# Refining a nanobody against a Planctomycetia metallopeptidase

The target is a metallopeptidase from Planctomycetia, possibly one domain of a larger protein.

Target sequence: MRTDILVLLLLLAGVSEVYSQNGQDRRNSATLEKIAIYQPNSNYRDVKLRGYTIRVNKLLMRGHAELYKQAVDVMDHQLFKIERVLTAEAIRKLQKVVIWLEYEEPHHPCAAYHPGRQWLVDNEMNPDKVKCVEISNAKNFVDWTISQPYMVLHEMAHAYHDQFLPKGFENVGVLKAFQTAIKAGQYQKVLRWNGQEVKHYSTTNQMEYFAEATEAYFGTNDYYPFIRPELELFDPGGARAVEAAWGLMKEK

The binder is a nanobody, numbered sequentially along its chain.

Starting sequence: QVKLEESGGGLVQAGGSLRLSCAASGSDFREYDMGWFRQAPGKEREFVADISNIGDDTYYADSVKGRFTIYRDNYKNTVYLQMNSLKPEDTAVYYCNALDVLRGQEYWGQGTQVTVSS

The two are predicted to dock like this:
């Protein structure tokens, strides 16, 4: 029973349509003017994968089954890689984060983490995606994870930063490491996976800084520093901030 | 490696009813979302209905909503499609589908013919 997004907006907007006849045309005209462009939650199927809830758009599963198969294979691999490198406590926390898997949702080209409900509302997106990771385009997810092999870890790092670190995105350790690195300027021109020298994505804000440093520390990033030994030499403050945030024992 | 065998197709007059069955074997039935698709001559195969692996969620194409009901019996490893208020445009070969939602692998039955006469 697929309900158009229109029905969800009517319910959320508090049905204000003026009746034109007794019990007929019971819909409020004002609410009918705002057609929701996102699909209702009934159009999704929850699938458990490695302890995570993957909320899959039924159009992907039933209309594009080969792409769905490829996207599930990639997701399984991405989640396996995360399990191998993070602590059991961190994994238990991340498994609370629902992952939405769309066929094609136009607001983002591939993947995002949604920290705030208001941004979703303002952009006419489903507000139930708040505090969730979204794979907004299954085709791009399958294709782009070739060059971004820790894409899911990147988005999960946003979720971890927002939900599980003291003060969330204002975490003092991460913010200090970010501000120090920006002031030092070393991220302004680095090698990218495609051989070009560009501004590192981590310069965008402390959230992207943490996510990018997380990828480099635990796996392989798409910008230099690509791997942990490079990160430790290039930005030792960032490496220590990642260790502290993810609950690793300093050798130690 | 799940094998699917449809039955219950046939000739029926418009306004009539028919129940399709699809028996699954060779694998754990509870691992699969089950579905029905149909293909009329000269047309692409189209989705009709599906039901989740434990039976708690169903989804229908707009063209059949309110007329068709999918349900499953996990004890009998069988999914059913109850088709009511049949129309000539429902004439097609109906295919059973099993989807391993964890791996995205699909399995198909051989199809059963449904013909609705005016």
């Amino acid at each position: 029973m697929r309900t158009d997004i229109l029905v969800l907006l009517l319910l959320l907007a508090g049905v204000s349509e003026v009746y034109s006849q007794n019990g007929q045309d019971r819909r409020n005209s004002a609410t009918l003017e705002k057609i929701a462009i996102y699909q209702p939650n009934s159009n999704y199927r929850d699938v458990k994968l490695r302890g995570y809830t993957i909320r899959v758009n039924k159009l992907l599963m039933r209309g594009h089954a080969e792409l769905y198969k490829q996207a599930v294979d990639v997701m399984d691999h991405q989640l396996f890689k995360i399990e191998r490198v993070l602590t059991a406590e961190a994994i238990r926390k991340l498994q609370k984060v629902v992952i939405w898997l769309e066929y094609e949702e136009p607001h983002h080209p591939c993947a995002a983490y949604h920290p705030g409900r208001q941004w979703l509302v303002d952009n006419e997106m489903n507000p139930d995606k708040v505090k969730c990771v979204e794979i907004s385009n299954a085709k791009n997810f399958v294709d782009w994870t070739i060059s971004q092999p820790y894409m899911v870890l990147h988005e999960m790092a946003h979720a971890y930063h927002d939900q599980f670190l003291p003060k969330g995105f204002e975490n003092v350790g991460v913010l200090k490491a970010f501000q120090t690195a920006i002031k030092a300027g070393q991220y302004q021109k680095v090698l990218r996976w495609n051989g070009q020298e560009v501004k590192h994505y981590s310069t965008t804000n402390q959230m992207e800084y943490f996510a990018e440093a997380t990828e480099a520390y635990f796996g392989t990033n798409d910008y230099y520093p690509f791997i942990r030994p490079e990160l430790e030499l290039f930005d030792p403050g960032g490496a220590r901030a990642v260790e502290a945030a993810w609950g690793l024992m300093k050798e130690k | 490696q799940v094998k699917l065998e449809e039955s219950g197709g046939g000739l029926v007059q418009a306004g009539g009813s028919l129940r399709l069955s699809c028996a699954a074997s060779g694998s754990d039935f509870r691992e699969y979302d089950m579905g029905w698709f149909r293909q009329a001559p000269g047309k692409e195969r189209e989705f009709v209905a599906d039901i989740s692996n434990i039976g708690d969620d169903t989804y229908y194409a707009d063209s059949v909503k309110g007329r068709f009901t999918i349900y499953r019996d996990n004890y009998k490893n069988t999914v059913y499609l109850q088709m009511n208020s049949l129309k000539p445009e429902d004439t097609a070969v109906y295919y059973c589908n099993a989807l391993d939602v964890l791996r995205g692998q699909e399995y198909w039955g051989q199809g059963t013919q449904v013909t609705v006469s005016s």

The site on the target spans a loop (Ser42, Asn43), strand residues including Arg45 and Val47, and a helical region including Lys58, Met61, Arg62, Tyr68 and Lys69. All structures and binding effects here are computed, not measured. Each step mutates the running best and is compared with it.

## Step 1: G35S and N97L

Within the binder, G35S and N97L decrease predicted affinity. The binder's Asn97 hydrogen-bonds to the target's Arg62, which Gly35 only grazes. Leucine cannot make that bond, a possible cause, but the variant has no reliable placement to inspect.

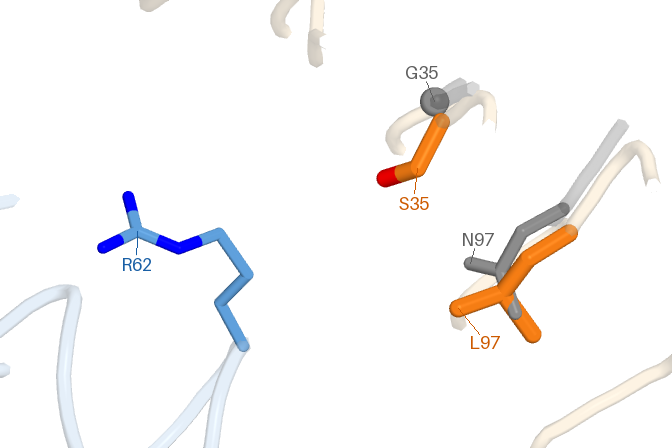
N97L and G35S beside target Arg62, with old side chains gray, new ones orange and target residues blue. Throughout, dashed lines are the polar contacts of just the one model drawn; the discussion ignores those that don't recur across predictions.

## Step 2: N53K and T58N

The predicted affinity of the N53K/T58N variant comes out behind the running best. In CDR2, Asn53 hydrogen-bonds to target Arg45, while Thr58 hardly reaches target Lys58. A lysine facing arginine may be repelled, though the resulting binding mode is uncertain.

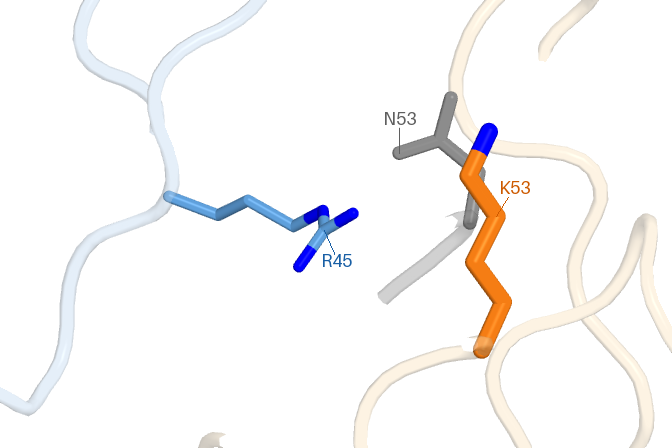
N53K beside target Arg45.

## Step 3: D57S

Under D57S, the modelled interface becomes much stronger. The binder's Asp57 forms a salt bridge with target Lys58, and serine replaces it with a hydrogen bond. Perhaps the small neutral side chain keeps a polar contact without the cost of stripping water from a carboxylate. D57S joins the running best.

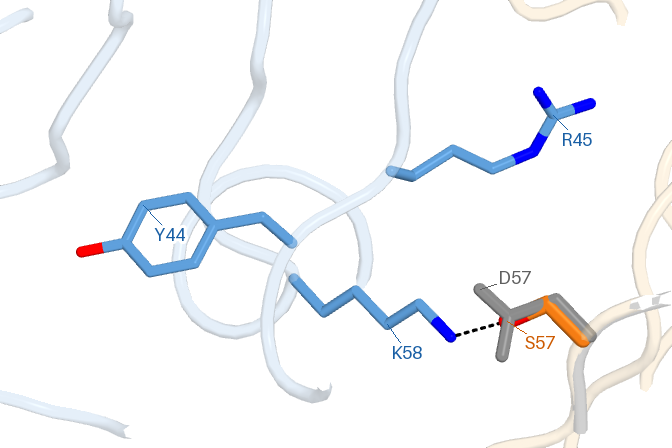
D57S with target Tyr44, Arg45 and Lys58.

## Step 4: S52Y and L99I

Introducing S52Y and L99I sharply lowers predicted affinity. The binder's Ser52 rests against target Arg45, and Leu99 against target Met61 and Arg62. The bulky ring or isoleucine's branching near the backbone could spoil the fit, but no dependable complex emerges to show which.

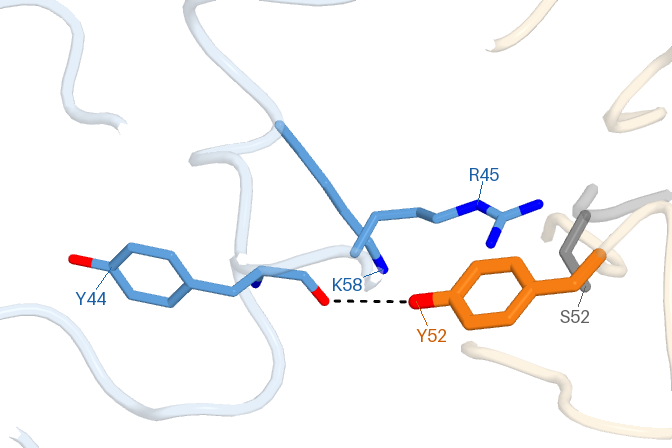
S52Y with target Tyr44, Arg45 and Lys58.

## Step 5: G35A and D50W

With G35A and D50W, the binder is expected to bind far worse. Its Asp50 lies against target Arg62 and forms a salt bridge with it, with Gly35 at the fringe. Tryptophan removes the charge and adds bulk, which may explain why the variant cannot be placed reliably, although alanine could contribute.

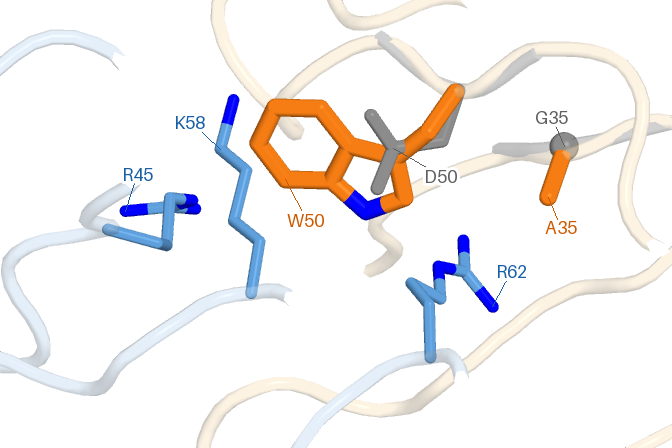
D50W and G35A, laid onto the earlier design's pose, with target Arg45, Lys58 and Arg62.

## Step 6: N97G

The N97G change greatly decreases predicted affinity and leaves the binding mode unresolved. Glycine removes the amide that hydrogen-bonds to target Arg62, and may loosen the base of CDR3. Since leucine in step 1 also lacks that amide, the polar contact probably matters.

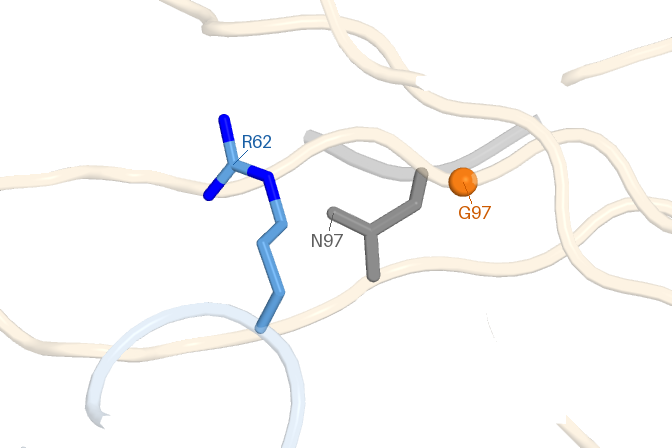
N97G beside target Arg62.

## Step 7: S57Y and R103E

The S57Y/R103E variant comes out far behind in predicted affinity, with no clear docking position. Tyrosine replaces the compact serine that bonds to target Lys58. Glutamate reverses the charge of the binder's Arg103, which skims target Lys69, Val72 and Asp73. Crowding or repulsion from Asp73 is possible, but neither is isolated.

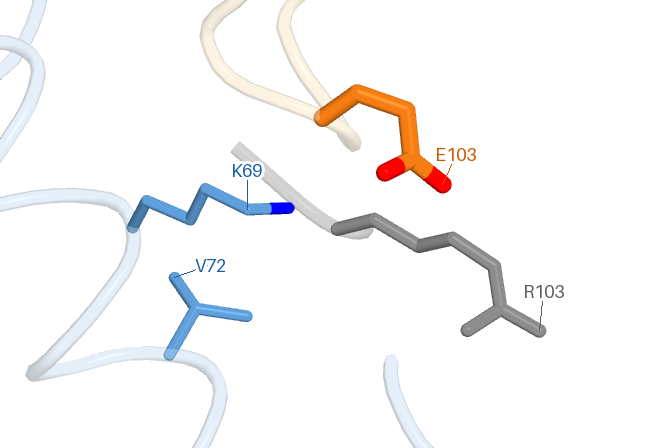
R103E with target Lys69 and Val72.

## Step 8: Y59T and L102V

Under Y59T and L102V, the modelled interface becomes much weaker. The binder's Tyr59 lies against target Asn43 and Lys58, while Leu102 brushes the target's strand and Val72. Both replacements are smaller, so lost surface contact may underlie the variant's uncertain placement.

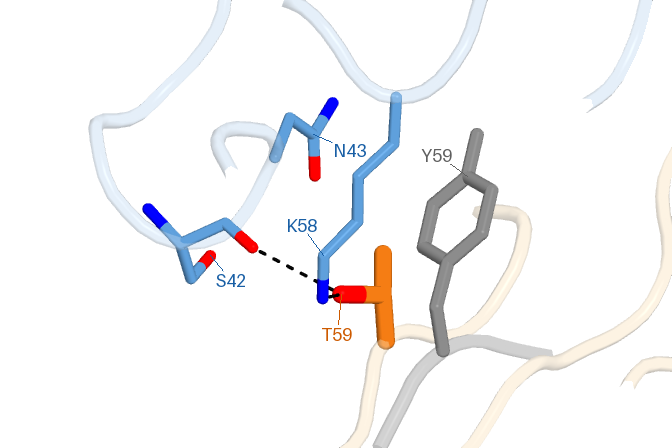
Y59T with target Ser42, Asn43 and Lys58.

## Step 9: D33G and T58A

Introducing D33G and T58A lowers predicted affinity steeply, and no trustworthy complex results. In CDR1, Asp33 forms a salt bridge with target Arg45, which glycine cannot do. That is the likelier cause, since the binder's Thr58 makes only marginal contact.

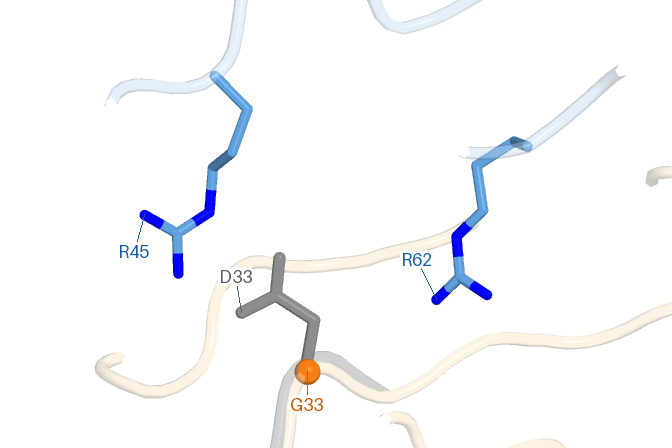
D33G, laid onto the earlier design's pose, with target Arg45 and Arg62.

## Step 10: R103K and Q105E

If R103K and Q105E are made, the binder is predicted to bind better. Its Lys103 still skims target Lys69 and Val72, but no longer Asp73. Gln105 hydrogen-bonds to target Lys69, whereas Glu105 simply rests against it. Added negative charge may suit this basic surface, although no salt bridge appears. Both mutations are carried forward.

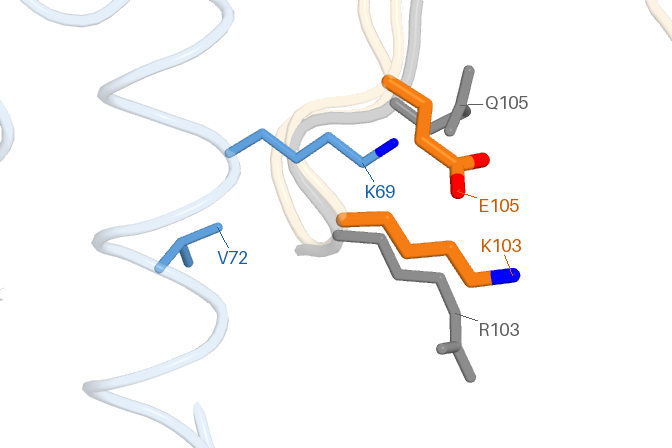
R103K and Q105E with target Lys69 and Val72.

## Step 11: G104Y

Within the binder, G104Y causes a large decrease in predicted affinity. Gly104 in CDR3 sits lightly against target Ala65, Tyr68, Lys69 and Val72. The variant has no reliable placement, suggesting that the ring lacks room or that the loop needs glycine's flexibility.

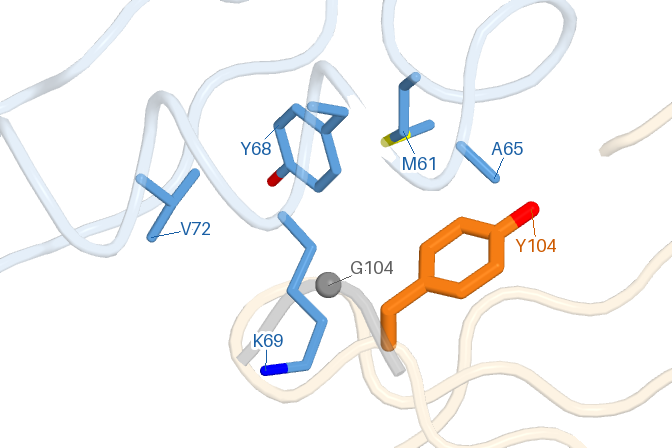
G104Y with target Met61, Ala65, Tyr68, Lys69 and Val72.

## Step 12: S52N and E106S

The predicted affinity of the S52N/E106S variant comes out ahead. The binder's Asn52 leans on target Arg45, as serine does. Glu106 has a salt bridge to target Arg62 and touches Ala65, but Ser106 makes no lasting contact. A bridge between binder Asp50 and target Lys58 also disappears. These contacts do not explain the gain. Both mutations enter the running best.

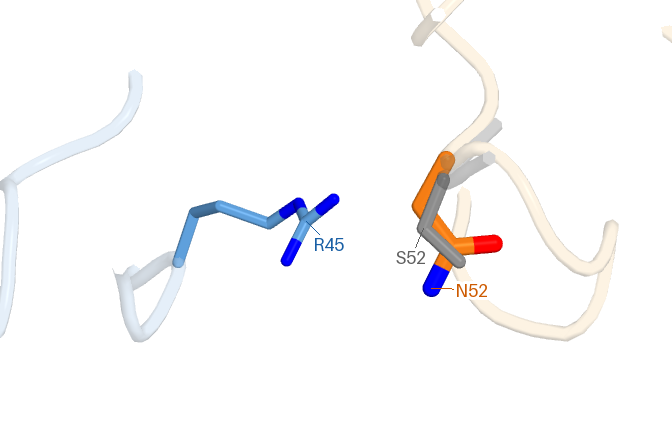
S52N beside target Arg45.

## Step 13: Y59Q and L102I

Under Y59Q and L102I, the modelled interface becomes far weaker, and the binder shifts. Its Tyr59 lies against target Lys58 and Leu59, whereas Gln59 hydrogen-bonds to target Ser42. Ile102 only grazes target Val47, which Leu102 presses against.

The binder's Asp33 gains bonds to target Lys58 and Arg62, and its Phe37 meets Arg62. However, its Phe47, Asn52 and Ser57 lose their contacts with target Arg62, Arg45 and Lys58, respectively. The new contacts apparently cannot compensate.

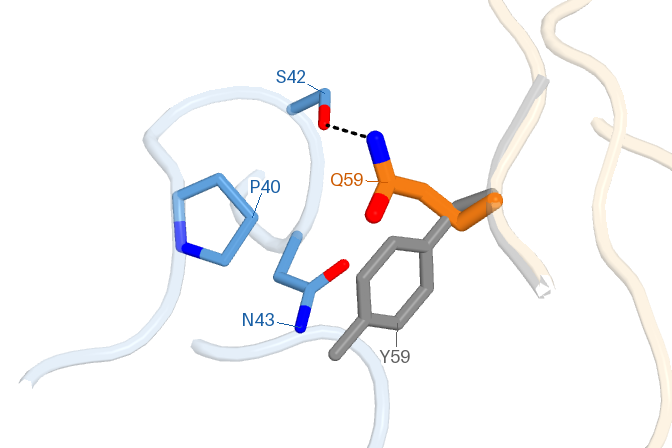
Y59Q, with the old binder laid onto the new pose, near target Pro40, Ser42 and Asn43.

## Step 14: N52T and G104Y

Introducing N52T and G104Y greatly lowers predicted affinity, leaving the binder's position uncertain. Threonine replaces the asparagine against target Arg45, and tyrosine again replaces the glycine near target Tyr68, Lys69 and Val72. G104Y alone does similar damage in step 11, so this says little about threonine.

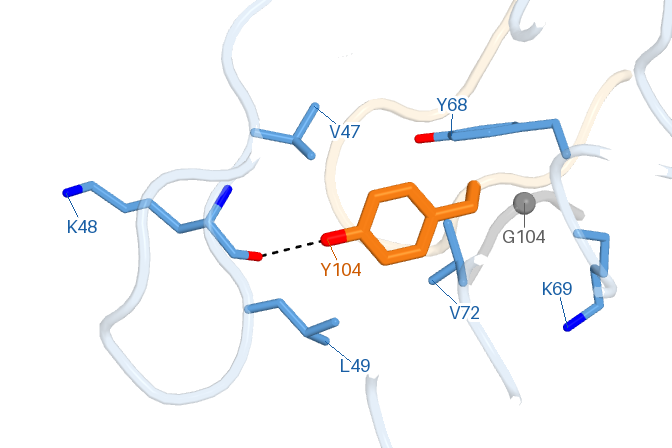
G104Y with target Val47, Lys48, Leu49, Tyr68, Lys69 and Val72.

## Step 15: S57D and V101I

With S57D and V101I, the binder is expected to bind worse. Its Asp57 regains the salt bridge to target Lys58. Ile101 keeps valine's contacts with target Val47 and Met61, and the backbone hydrogen bond to Tyr68. Step 3 points to aspartate as the cause, though isoleucine may contribute.

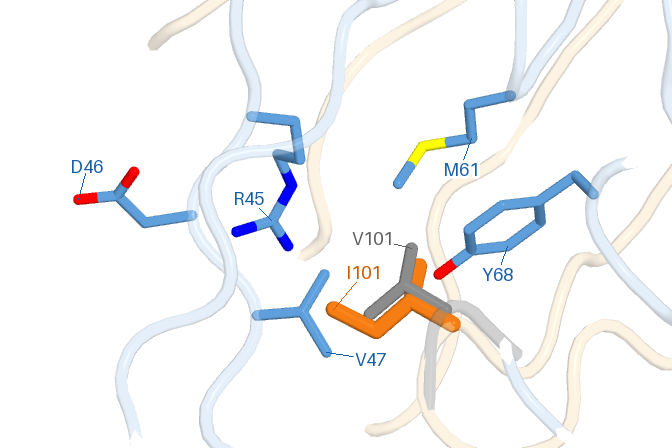
V101I with target Arg45, Asp46, Val47, Met61 and Tyr68.

## Step 16: V101Y and E105W

The V101Y and E105W changes markedly decrease predicted affinity. The binder's Tyr101 retains valine's contacts and also reaches target Arg45. Trp105 lies against target Lys69, which Glu105 by now only brushes. The added contact does not explain the loss; strain from the large rings or removal of the negative charge might.

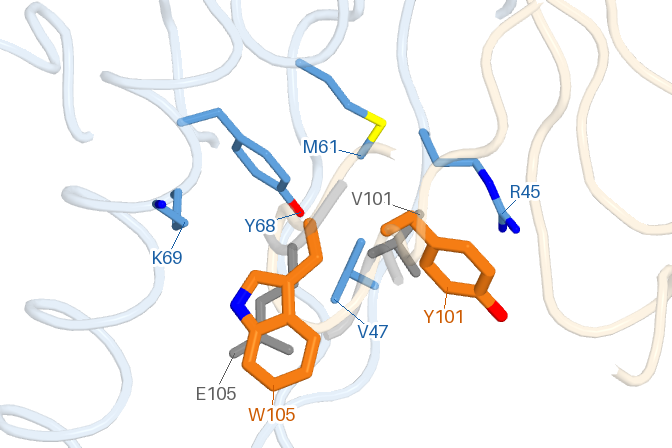
V101Y and E105W with target Arg45, Val47, Met61, Tyr68 and Lys69.

## What this target wants from a binder

The best design comes from step 12 and carries S52N, D57S, R103K, Q105E and E106S. Its interface is modelled with confidence, and it is predicted to bind far better than the starting nanobody.

Final sequence: QVKLEESGGGLVQAGGSLRLSCAASGSDFREYDMGWFRQAPGKEREFVADINNIGDSTYYADSVKGRFTIYRDNYKNTVYLQMNSLKPEDTAVYYCNALDVLKGESYWGQGTQVTVSS

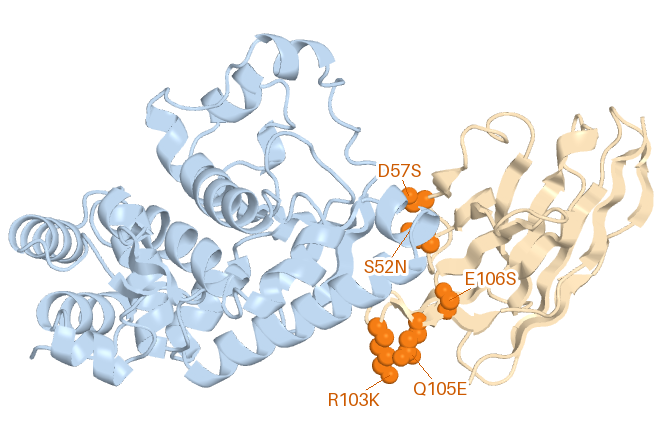
The final complex, with the target pale blue, the binder pale orange and side chains that differ from the start as orange spheres.

The predictions favor acidic and amide partners for the target's two arginines. Target Arg45 meets the binder's Asp33, Asn52 and Asn53, while target Arg62 meets Asp50 and Asn97, with framework Phe47 alongside. At target Lys58, they favor small, neutral Ser57 over aspartate, with Tyr59 covering target Lys58 and Leu59.

In CDR3, the favored design places aliphatic Leu99, Val101 and Leu102 over target Val47 and Met61, and Val101's backbone bonds to target Tyr68. Lys103 with Glu105, and Asn52 with Ser106, are supported only as pairs.

Single mutations argue most clearly against stripping the binder's Asn97 side chain or putting tyrosine at Gly104. Paired mutations also caution against removing Asp33, Asp50 or Tyr59, placing lysine opposite target Arg45, or adding large aromatic rings. An extra salt bridge or more contact does not by itself mean higher predicted affinity.